The target is hemerythrin from Ferrovibrio sp., possibly a single domain of the protein.

Target sequence: MNSMTMCRCATLETIDVRFLAQGIRNALILGNTVRLMPGQAFLFVSDRDPKPFFYQLKNGFPGIFRWDYLGQGPDIWQICITRIAT

Starting antibody Fv, numbered sequentially along each chain: VH: EVQLVESGGDLVKPGGSLKLSCAASGFTFRYYAMSWVRQTPDKRLEWVATINEAGDTTYYPDTVKGRFTISRDNAKNTLYLQMSSLKSEDTAMYYCTRVYYLTKYTGPLMTYWGQGTSVTVSS VL: NIMMTQSPSSLAVSAGEKVTMNCKSSQSLLYSKYNINLLAWYQQKPGQSPKLLIYWASNRYSGVPDRFTGSGSGTDFTLTISSVQTEDLAVYYCHQSSSNPPYTFGGGTKLEIK

Computed backbone of the complex, before any changes:
Amino acid sequence: MNSMTMCRCATLETIDVRFLAQGIRNALILGNTVRLMPGQAFLFVSDRDPKPFFYQLKNGFPGIFRWDYLGQGPDIWQICITRIAT
Amino acid sequence: EVQLVESGGDLVKPGGSLKLSCAASGFTFRYYAMSWVRQTPDKRLEWVATINEAGDTTYYPDTVKGRFTISRDNAKNTLYLQMSSLKSEDTAMYYCTRVYYLTKYTGPLMTYWGQGTSVTVSS
Amino acid sequence: NIMMTQSPSSLAVSAGEKVTMNCKSSQSLLYSKYNINLLAWYQQKPGQSPKLLIYWASNRYSGVPDRFTGSGSGTDFTLTISSVQTEDLAVYYCHQSSSNPPYTFGGGTKLEIK
């Protein structure tokens, strides 16, 4: 069980992608993101800044998701992605 | 380079106790869950215990529950296995492993293994 | 508890030959939310500790040669070595890590090179 920091909103799940190759981790993060219902969130844990994925969400789904850094490295990055309730 | 070095294996009599240690280096220990896995003389592998990053959540199979305690000291980068009420069936090579899991609903993948420490329980 | 059965228990082949070994679980290992099978393969060469070879049934761990292929789904899984090399002499173990402990290993398949 992962005991790292969790989101403060209605988090459904924490996923740890540190082990995964980039293609697998992108697919899992995107899959969890698009399955969020309004007001839901999930947390993921990465070994590097996933900034490219932030821009993918911002460009592909403008105004739909909120991105919060809860941990900013250098070794552990923790991000909460929230589907905006409205 | 990830390194896991076990120690403390010994010959003990049935009913005895033993504490194993695993010194970790080459990674930030407190960020990783850890497990013990043993290999019996017939070469079968058996998962023995898992502990989360903070050390506050532990899991055991029924075969060792109540007799074995996994613990960690994150300040010393060390994993422990306290064994008591030892039986001949506990004779094995004990491996320290660094663990990955995707979510709390998946079990461990043992991504790195130490070289093992040998425990023999015999009269 | 989930039982893991491997077959054959041992086999011997010449270098360059194709090898297939099987692993069967008593319950499905599919984690349907992510469509992954919680099945791994470990390799243990003589005198060495095990090392991770394949995770989630079909994904090669870093540094594992392309000749190793994992396949299967649900309860039936296969490890294939397309052209066996002499350094592939080992015991191969499958392992399930589904959501409820215990997390169990198969009995192993010993591969020997003639």

The structures and binding effects described here come from computation, not from measurement.

The first round combines heavy T103→I and T111→D, both in CDR-H3. T103 hydrogen-bonds to target E13 and lies against E13 and I15, while T111 rests on target F19. The swaps render the binder far less sticky in the prediction, and the starting design remains the parent. No reliable pose emerges. Losing a hydroxyl at E13 and placing a charge beside a phenyl ring could each be costly.

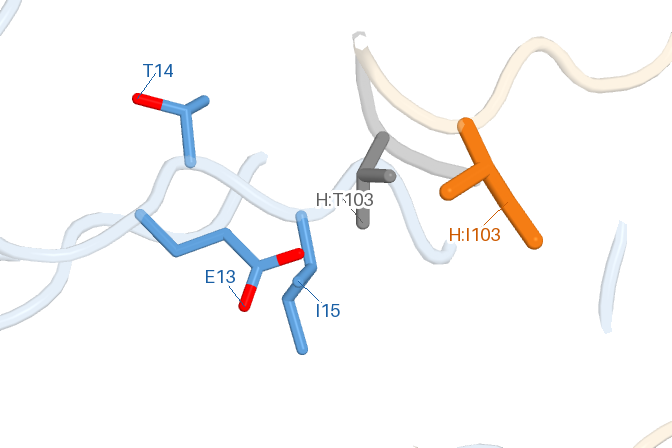
Heavy T103→I is overlaid on the parent's pose near target E13 and I15, with the old side chain gray, the new one orange and target residues blue. The close-ups each come from a single predicted structure, whose polar contacts are dashed; some don't hold up in repeat predictions, and the text doesn't count them.

The second round makes heavy Y105→N and light K33→H. Y105 only grazes target E13, whereas K33, in CDR-L1, forms a salt bridge with it. The pair is predicted to be roughly affinity-neutral and is not kept. N105 has no stable contact, H33 brushes target E13, N32 and R35, and light Y34 gains packing on target I15. The salt bridge may be dispensable, or its loss may be offset.

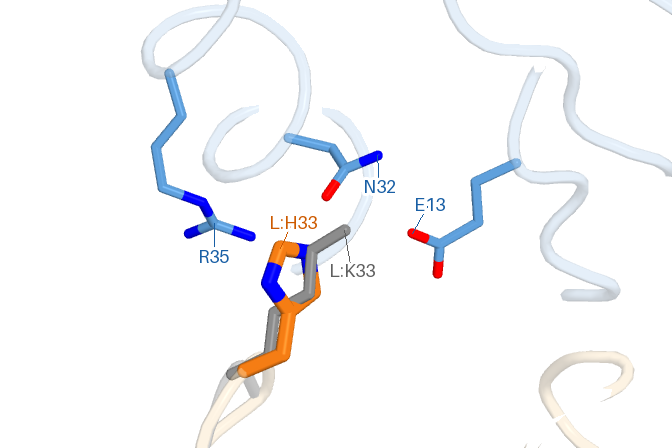
Light K33→H is shown with target E13, N32 and R35.

Heavy Y101→W and L102→Y come next. Y101 skims target D16, while L102 pairs its backbone with that of D16 and packs against target L28. According to the model, the swaps probably impair binding, so the parent stands. The variant cannot be placed with confidence; larger neighbouring side chains may crowd the backbone pairing.

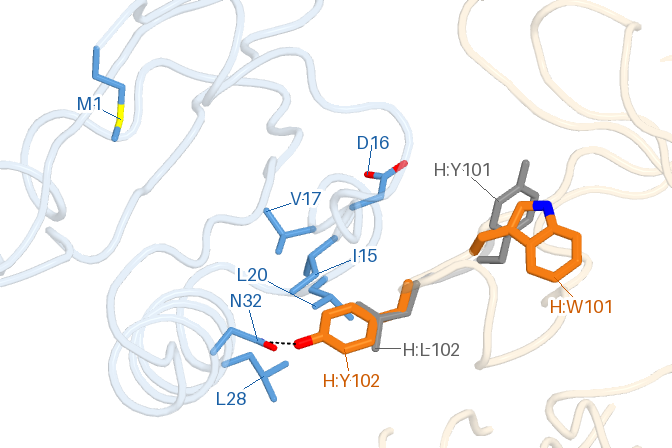
Heavy L102→Y and Y101→W are shown with target I15, D16, L20 and L28.

Round four joins heavy Y101→N, at the same marginal contact with target D16, to light Y61→K, where a CDR-L2 tyrosine leans on target F19. This variant is computed to be affinity-enhancing and becomes the parent. N101 still grazes D16, K61 still packs on F19, and heavy T103 loses its contact with target I15. Neither position seems to need a ring, but the contacts do not explain the gain or assign it to either swap.

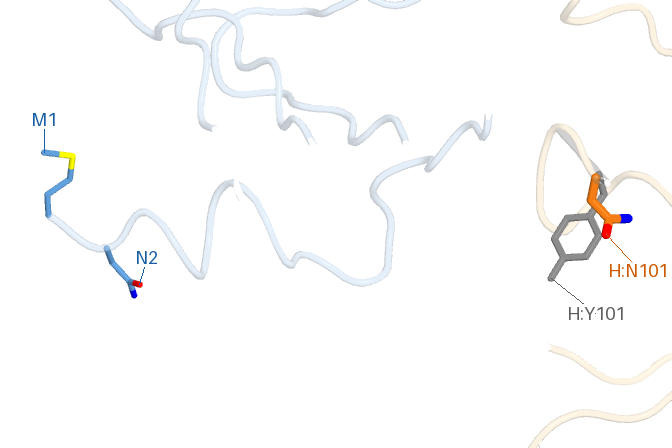
Heavy Y101→N is shown with target M1 and N2.

Heavy Y100→H is then tried alone. This CDR-H3 tyrosine hydrogen-bonds to the backbone of target D16 and packs against D16, F19 and L20. With the swap, the binder is expected to bind much less tightly, and the parent is retained. H100 preserves the hydrogen bond and the packing on D16 and F19 but no longer reaches L20. In this setting, the smaller, more polar ring may cover the hydrophobic patch too poorly.

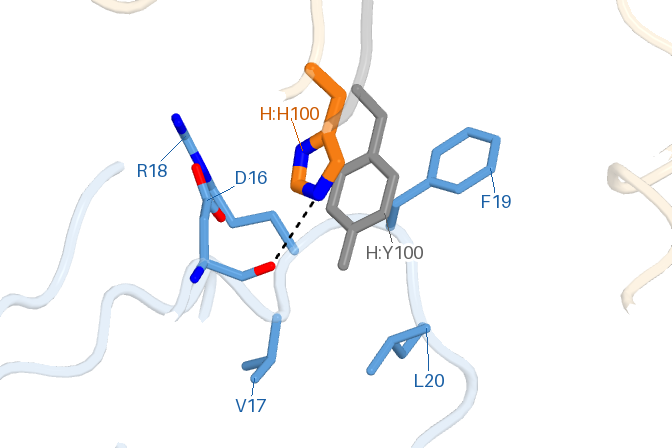
Heavy Y100→H is shown with target D16, F19 and L20.

The sixth round pairs heavy T28→D with light Y34→F. T28, in CDR-H1, hydrogen-bonds to target D75. Y34, in CDR-L1, hydrogen-bonds to target E13 and N32 and lies against both and L28. Under these swaps, predicted affinity goes down sharply, and they are dropped. The pose is unresolved. Aspartate could repel D75, and phenylalanine lacks the hydroxyl for polar partners, so either may be responsible.

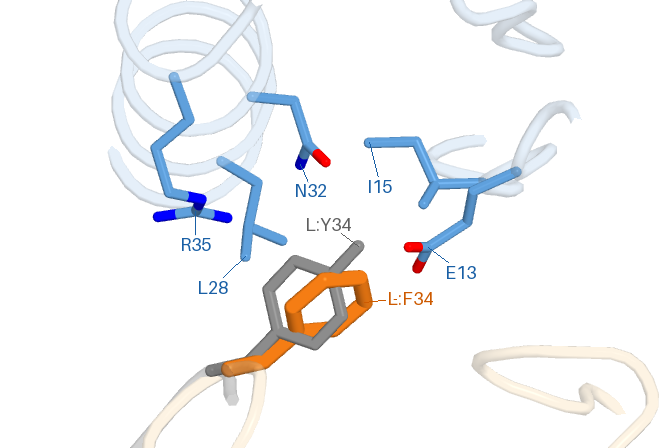
Light Y34→F is overlaid on the parent's pose near target E13, L28 and N32.

Heavy Y32→W and light Y55→R follow. Y32, in CDR-H1, lies along target R18, and the framework residue Y55 covers target F19 and L20. Together the swaps leave the modelled binder far less sticky, and neither is adopted. There is no dependable pose to inspect, but tryptophan may be too bulky here, and arginine brings a charge to a hydrophobic surface.

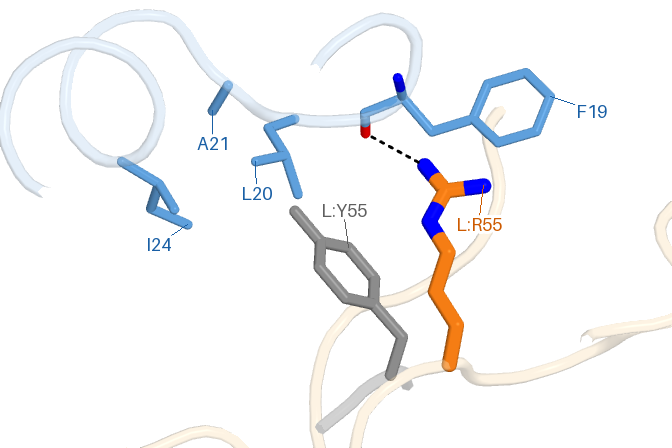
Light Y55→R is shown with target F19, L20, A21 and I24.

Round eight tests heavy Y100→F, removing the hydroxyl from the ring that packs on target D16, F19 and L20 and bonds to the D16 backbone. The predicted effect is about neutral for affinity, and tyrosine stays. F100 loses the hydrogen bond but retains the packing, which suggests that in this parent the ring matters more than its hydroxyl.

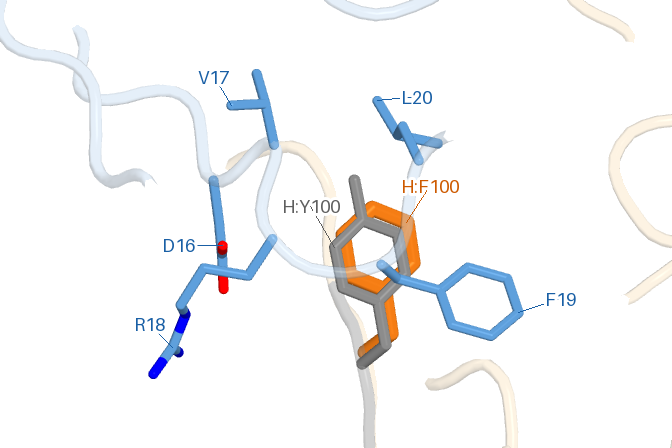
Heavy Y100→F is shown with target D16, F19 and L20.

Heavy Y100→G and L102→R are made together. Both original residues hydrogen-bond to the backbone of target D16, and Y100 also covers F19 and L20. The computation indicates that they probably impair binding severely, and the parent is unchanged. No trustworthy pose results. Glycine may leave a cavity and loosen the loop, while arginine adds a long, charged chain near target L28.

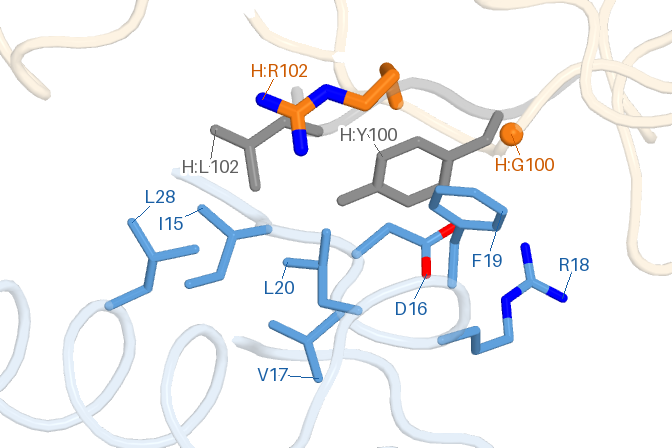
Heavy Y100→G and L102→R are overlaid on the parent's pose near target D16, F19, L20 and L28.

The tenth round combines heavy Y100→P with light Y55→H, replacing tyrosines that each rest on target F19 and L20. The variant is predicted to be strongly affinity-lowering and is set aside. Its placement is uncertain. Proline may distort CDR-H3, and both replacements offer the patch less hydrophobic surface.

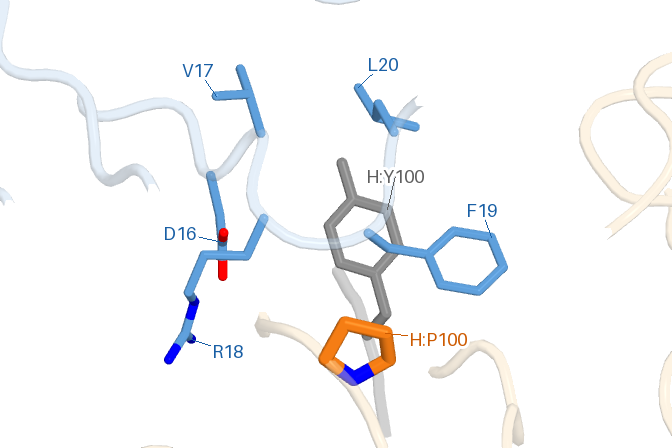
Heavy Y100→P is overlaid on the parent's pose near target D16, F19 and L20.

Heavy T28→K and L102→D alter the hydrogen-bond partners of target D75 and the target D16 backbone, respectively. With these swaps, the binder is expected to bind far less tightly, so the parent remains. The model settles on no clear pose. Lysine might complement D75, but any benefit could be masked by an aspartate placed near the acidic D16 and nonpolar L28 of the target.

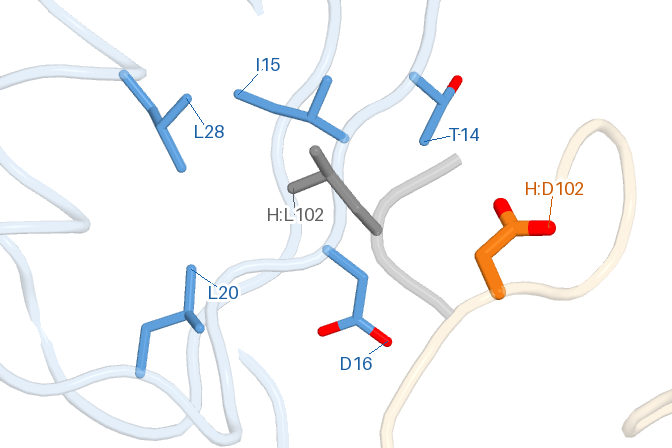
Heavy L102→D is overlaid on the parent's pose near target I15, D16 and L28.

In round twelve, heavy Y100→N and light Y55→M again replace the tyrosines over target F19 and L20. Computed affinity falls steeply, and the pair is discarded. A credible pose is again lacking. Methionine is hydrophobic, but neither replacement offers a flat ring, which this patch may prefer.

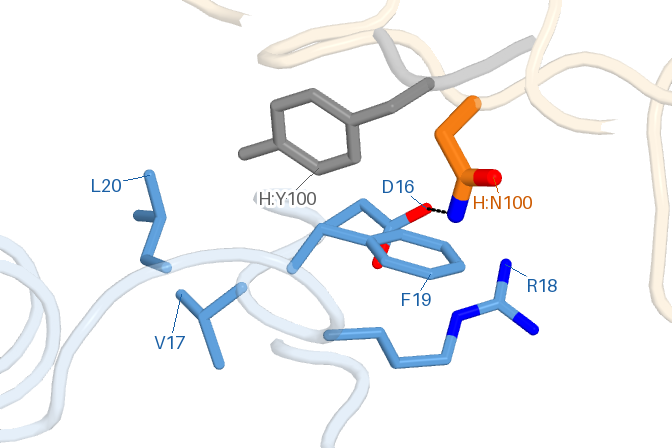
Heavy Y100→N is shown with target D16, F19 and L20.

Light Y34→L, tested alone, replaces the tyrosine that hydrogen-bonds to target E13 and N32 and packs on L28. It makes the binder less sticky in the prediction and is not carried forward. Leucine holds on to L28 only. Elsewhere, heavy Y105 gains contact with target E13, and heavy T28 loses its bond to target D75. Tyrosine probably suits this site because it serves polar and nonpolar neighbours at once.

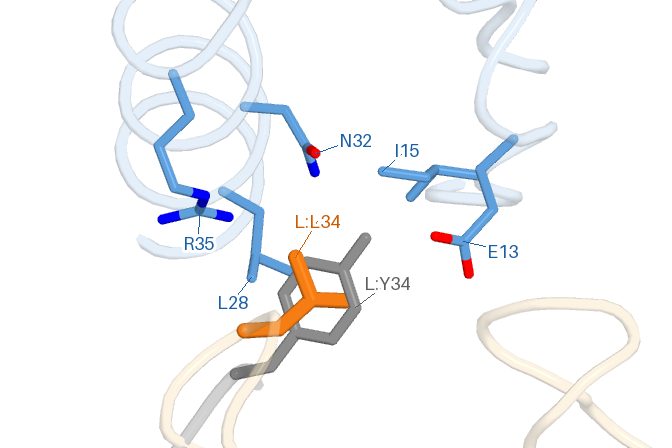
Light Y34→L is shown with target E13, L28 and N32.

Round fourteen makes heavy T28→S, trimming a methyl group from the residue that hydrogen-bonds to target D75. The swap is predicted to enhance affinity and enters the parent. S28 keeps the bond and now also packs against D75, perhaps because the smaller side chain lets the hydroxyl approach more comfortably.

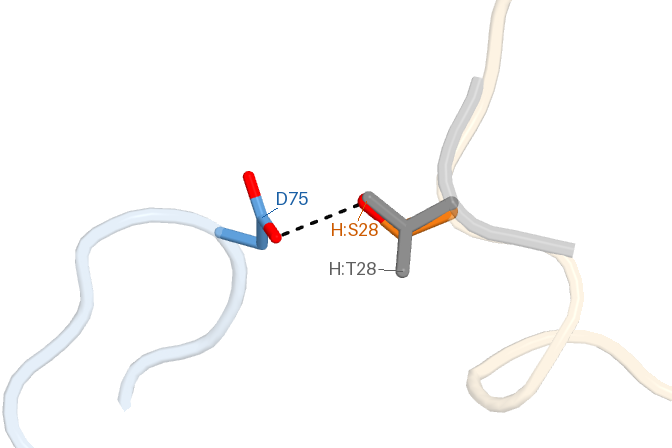
Heavy T28→S is shown with target D75.

Heavy Y100→H is then revisited, together with heavy Y105→E. Y100 bonds to the target D16 backbone and covers D16, F19 and L20; Y105 has no persistent contact. By the model's estimate, the pair probably improves binding, and it becomes the new parent. H100 hydrogen-bonds to the backbones of both D16 and R18 and packs on L20, while E105 stays clear of the target. Light Y55 gains a hydrogen bond to the target A21 backbone, light Y55 and W56 both reach target I24, and heavy T103 stops packing on target E13.

The interface appears to have shifted slightly, giving histidine a better fit than in round five. Both S28 and E105 are new since then, so the reversal cannot be attributed to either alone.

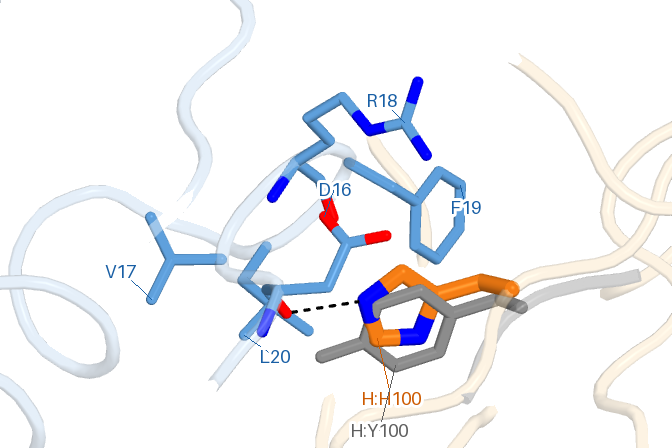
Heavy Y100→H is shown with target D16, R18 and L20.

The sixteenth round tries heavy Y31→F in CDR-H1. Y31 hydrogen-bonds through its backbone to target R18 and lies against target D75 and I76. The variant is modelled as essentially affinity-preserving, and tyrosine is retained. F31 reproduces these contacts, as is reasonable if they depend only on the ring and main chain.

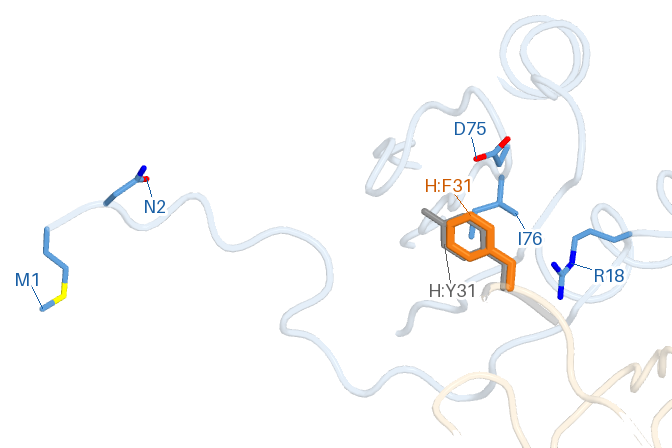
Heavy Y31→F is shown with target R18, D75 and I76.

Light Y34→V is next paired with light N37→S. Y34 hydrogen-bonds to target E13 and N32 and also packs on I15 and L28, whereas N37 makes no lasting contact. The binder is expected to bind less tightly, and the parent stands. V34 touches only L28, and S37 remains unengaged. Light K33 gains a backbone hydrogen bond to target R35 and light I36 meets target L28, but heavy E105 comes close to the like-charged target E13. The resemblance to round thirteen points to the missing tyrosine, with repulsion possibly contributing.

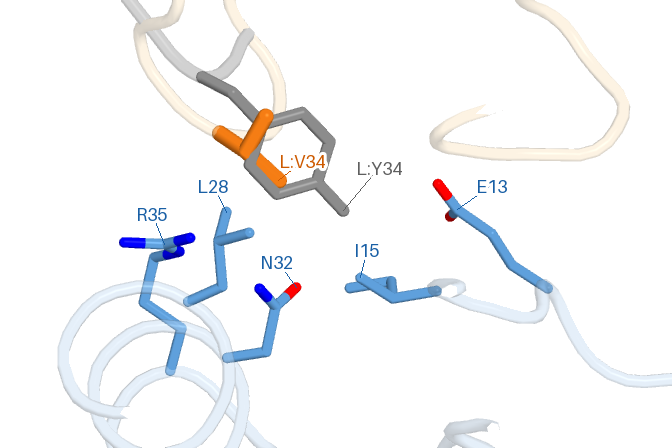
Light Y34→V is shown with target E13, L28 and N32.

The best design is the parent established in round fifteen, carrying heavy T28→S, Y100→H, Y101→N and Y105→E and light Y61→K. It is predicted to bind far better than the starting design, with a confidently modelled interface.

Its sequence is: VH: EVQLVESGGDLVKPGGSLKLSCAASGFSFRYYAMSWVRQTPDKRLEWVATINEAGDTTYYPDTVKGRFTISRDNAKNTLYLQMSSLKSEDTAMYYCTRVHNLTKETGPLMTYWGQGTSVTVSS VL: NIMMTQSPSSLAVSAGEKVTMNCKSSQSLLYSKYNINLLAWYQQKPGQSPKLLIYWASNRKSGVPDRFTGSGSGTDFTLTISSVQTEDLAVYYCHQSSSNPPYTFGGGTKLEIK

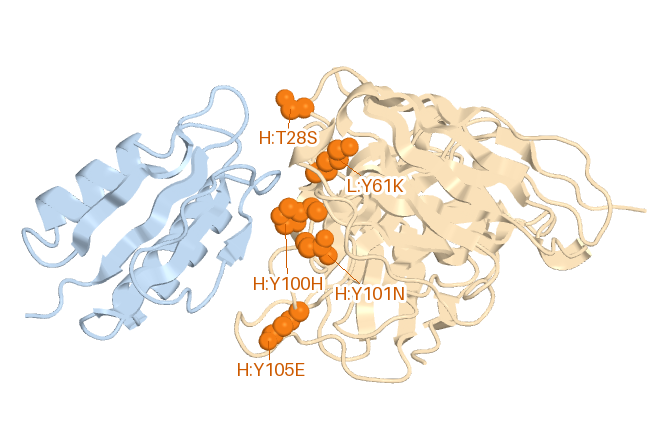
The final complex is shown with the target pale blue, the binder pale orange and the side chains that differ from the start as orange spheres.

For this target, the predictions favor a binder that covers the hydrophobic surface of F19, L20, I24 and L28 and hydrogen-bonds to the backbone alongside it. Light Y55 and W56 provide aromatic cover, with heavy L109 and T111 and light L52 and K61 gathered around target F19. Heavy 100 does best with a ring: tyrosine and phenylalanine are comparable, and histidine is favored only in the setting that includes heavy S28 and E105. Heavy 102 pairs with the target D16 backbone and is best left as leucine, although its replacements were never tested alone.

At the edges, the predictions favor tyrosine at light 34 for target E13 and N32, a small hydroxyl side chain at heavy 28 for target D75, and tyrosine or phenylalanine at heavy 31. They argue against short aliphatic residues at light 34. On the weaker evidence of paired swaps, they also discourage removing the ring at heavy 100, replacing light Y55, enlarging heavy 101 and 102, and placing charges at heavy 28, 102 or 111.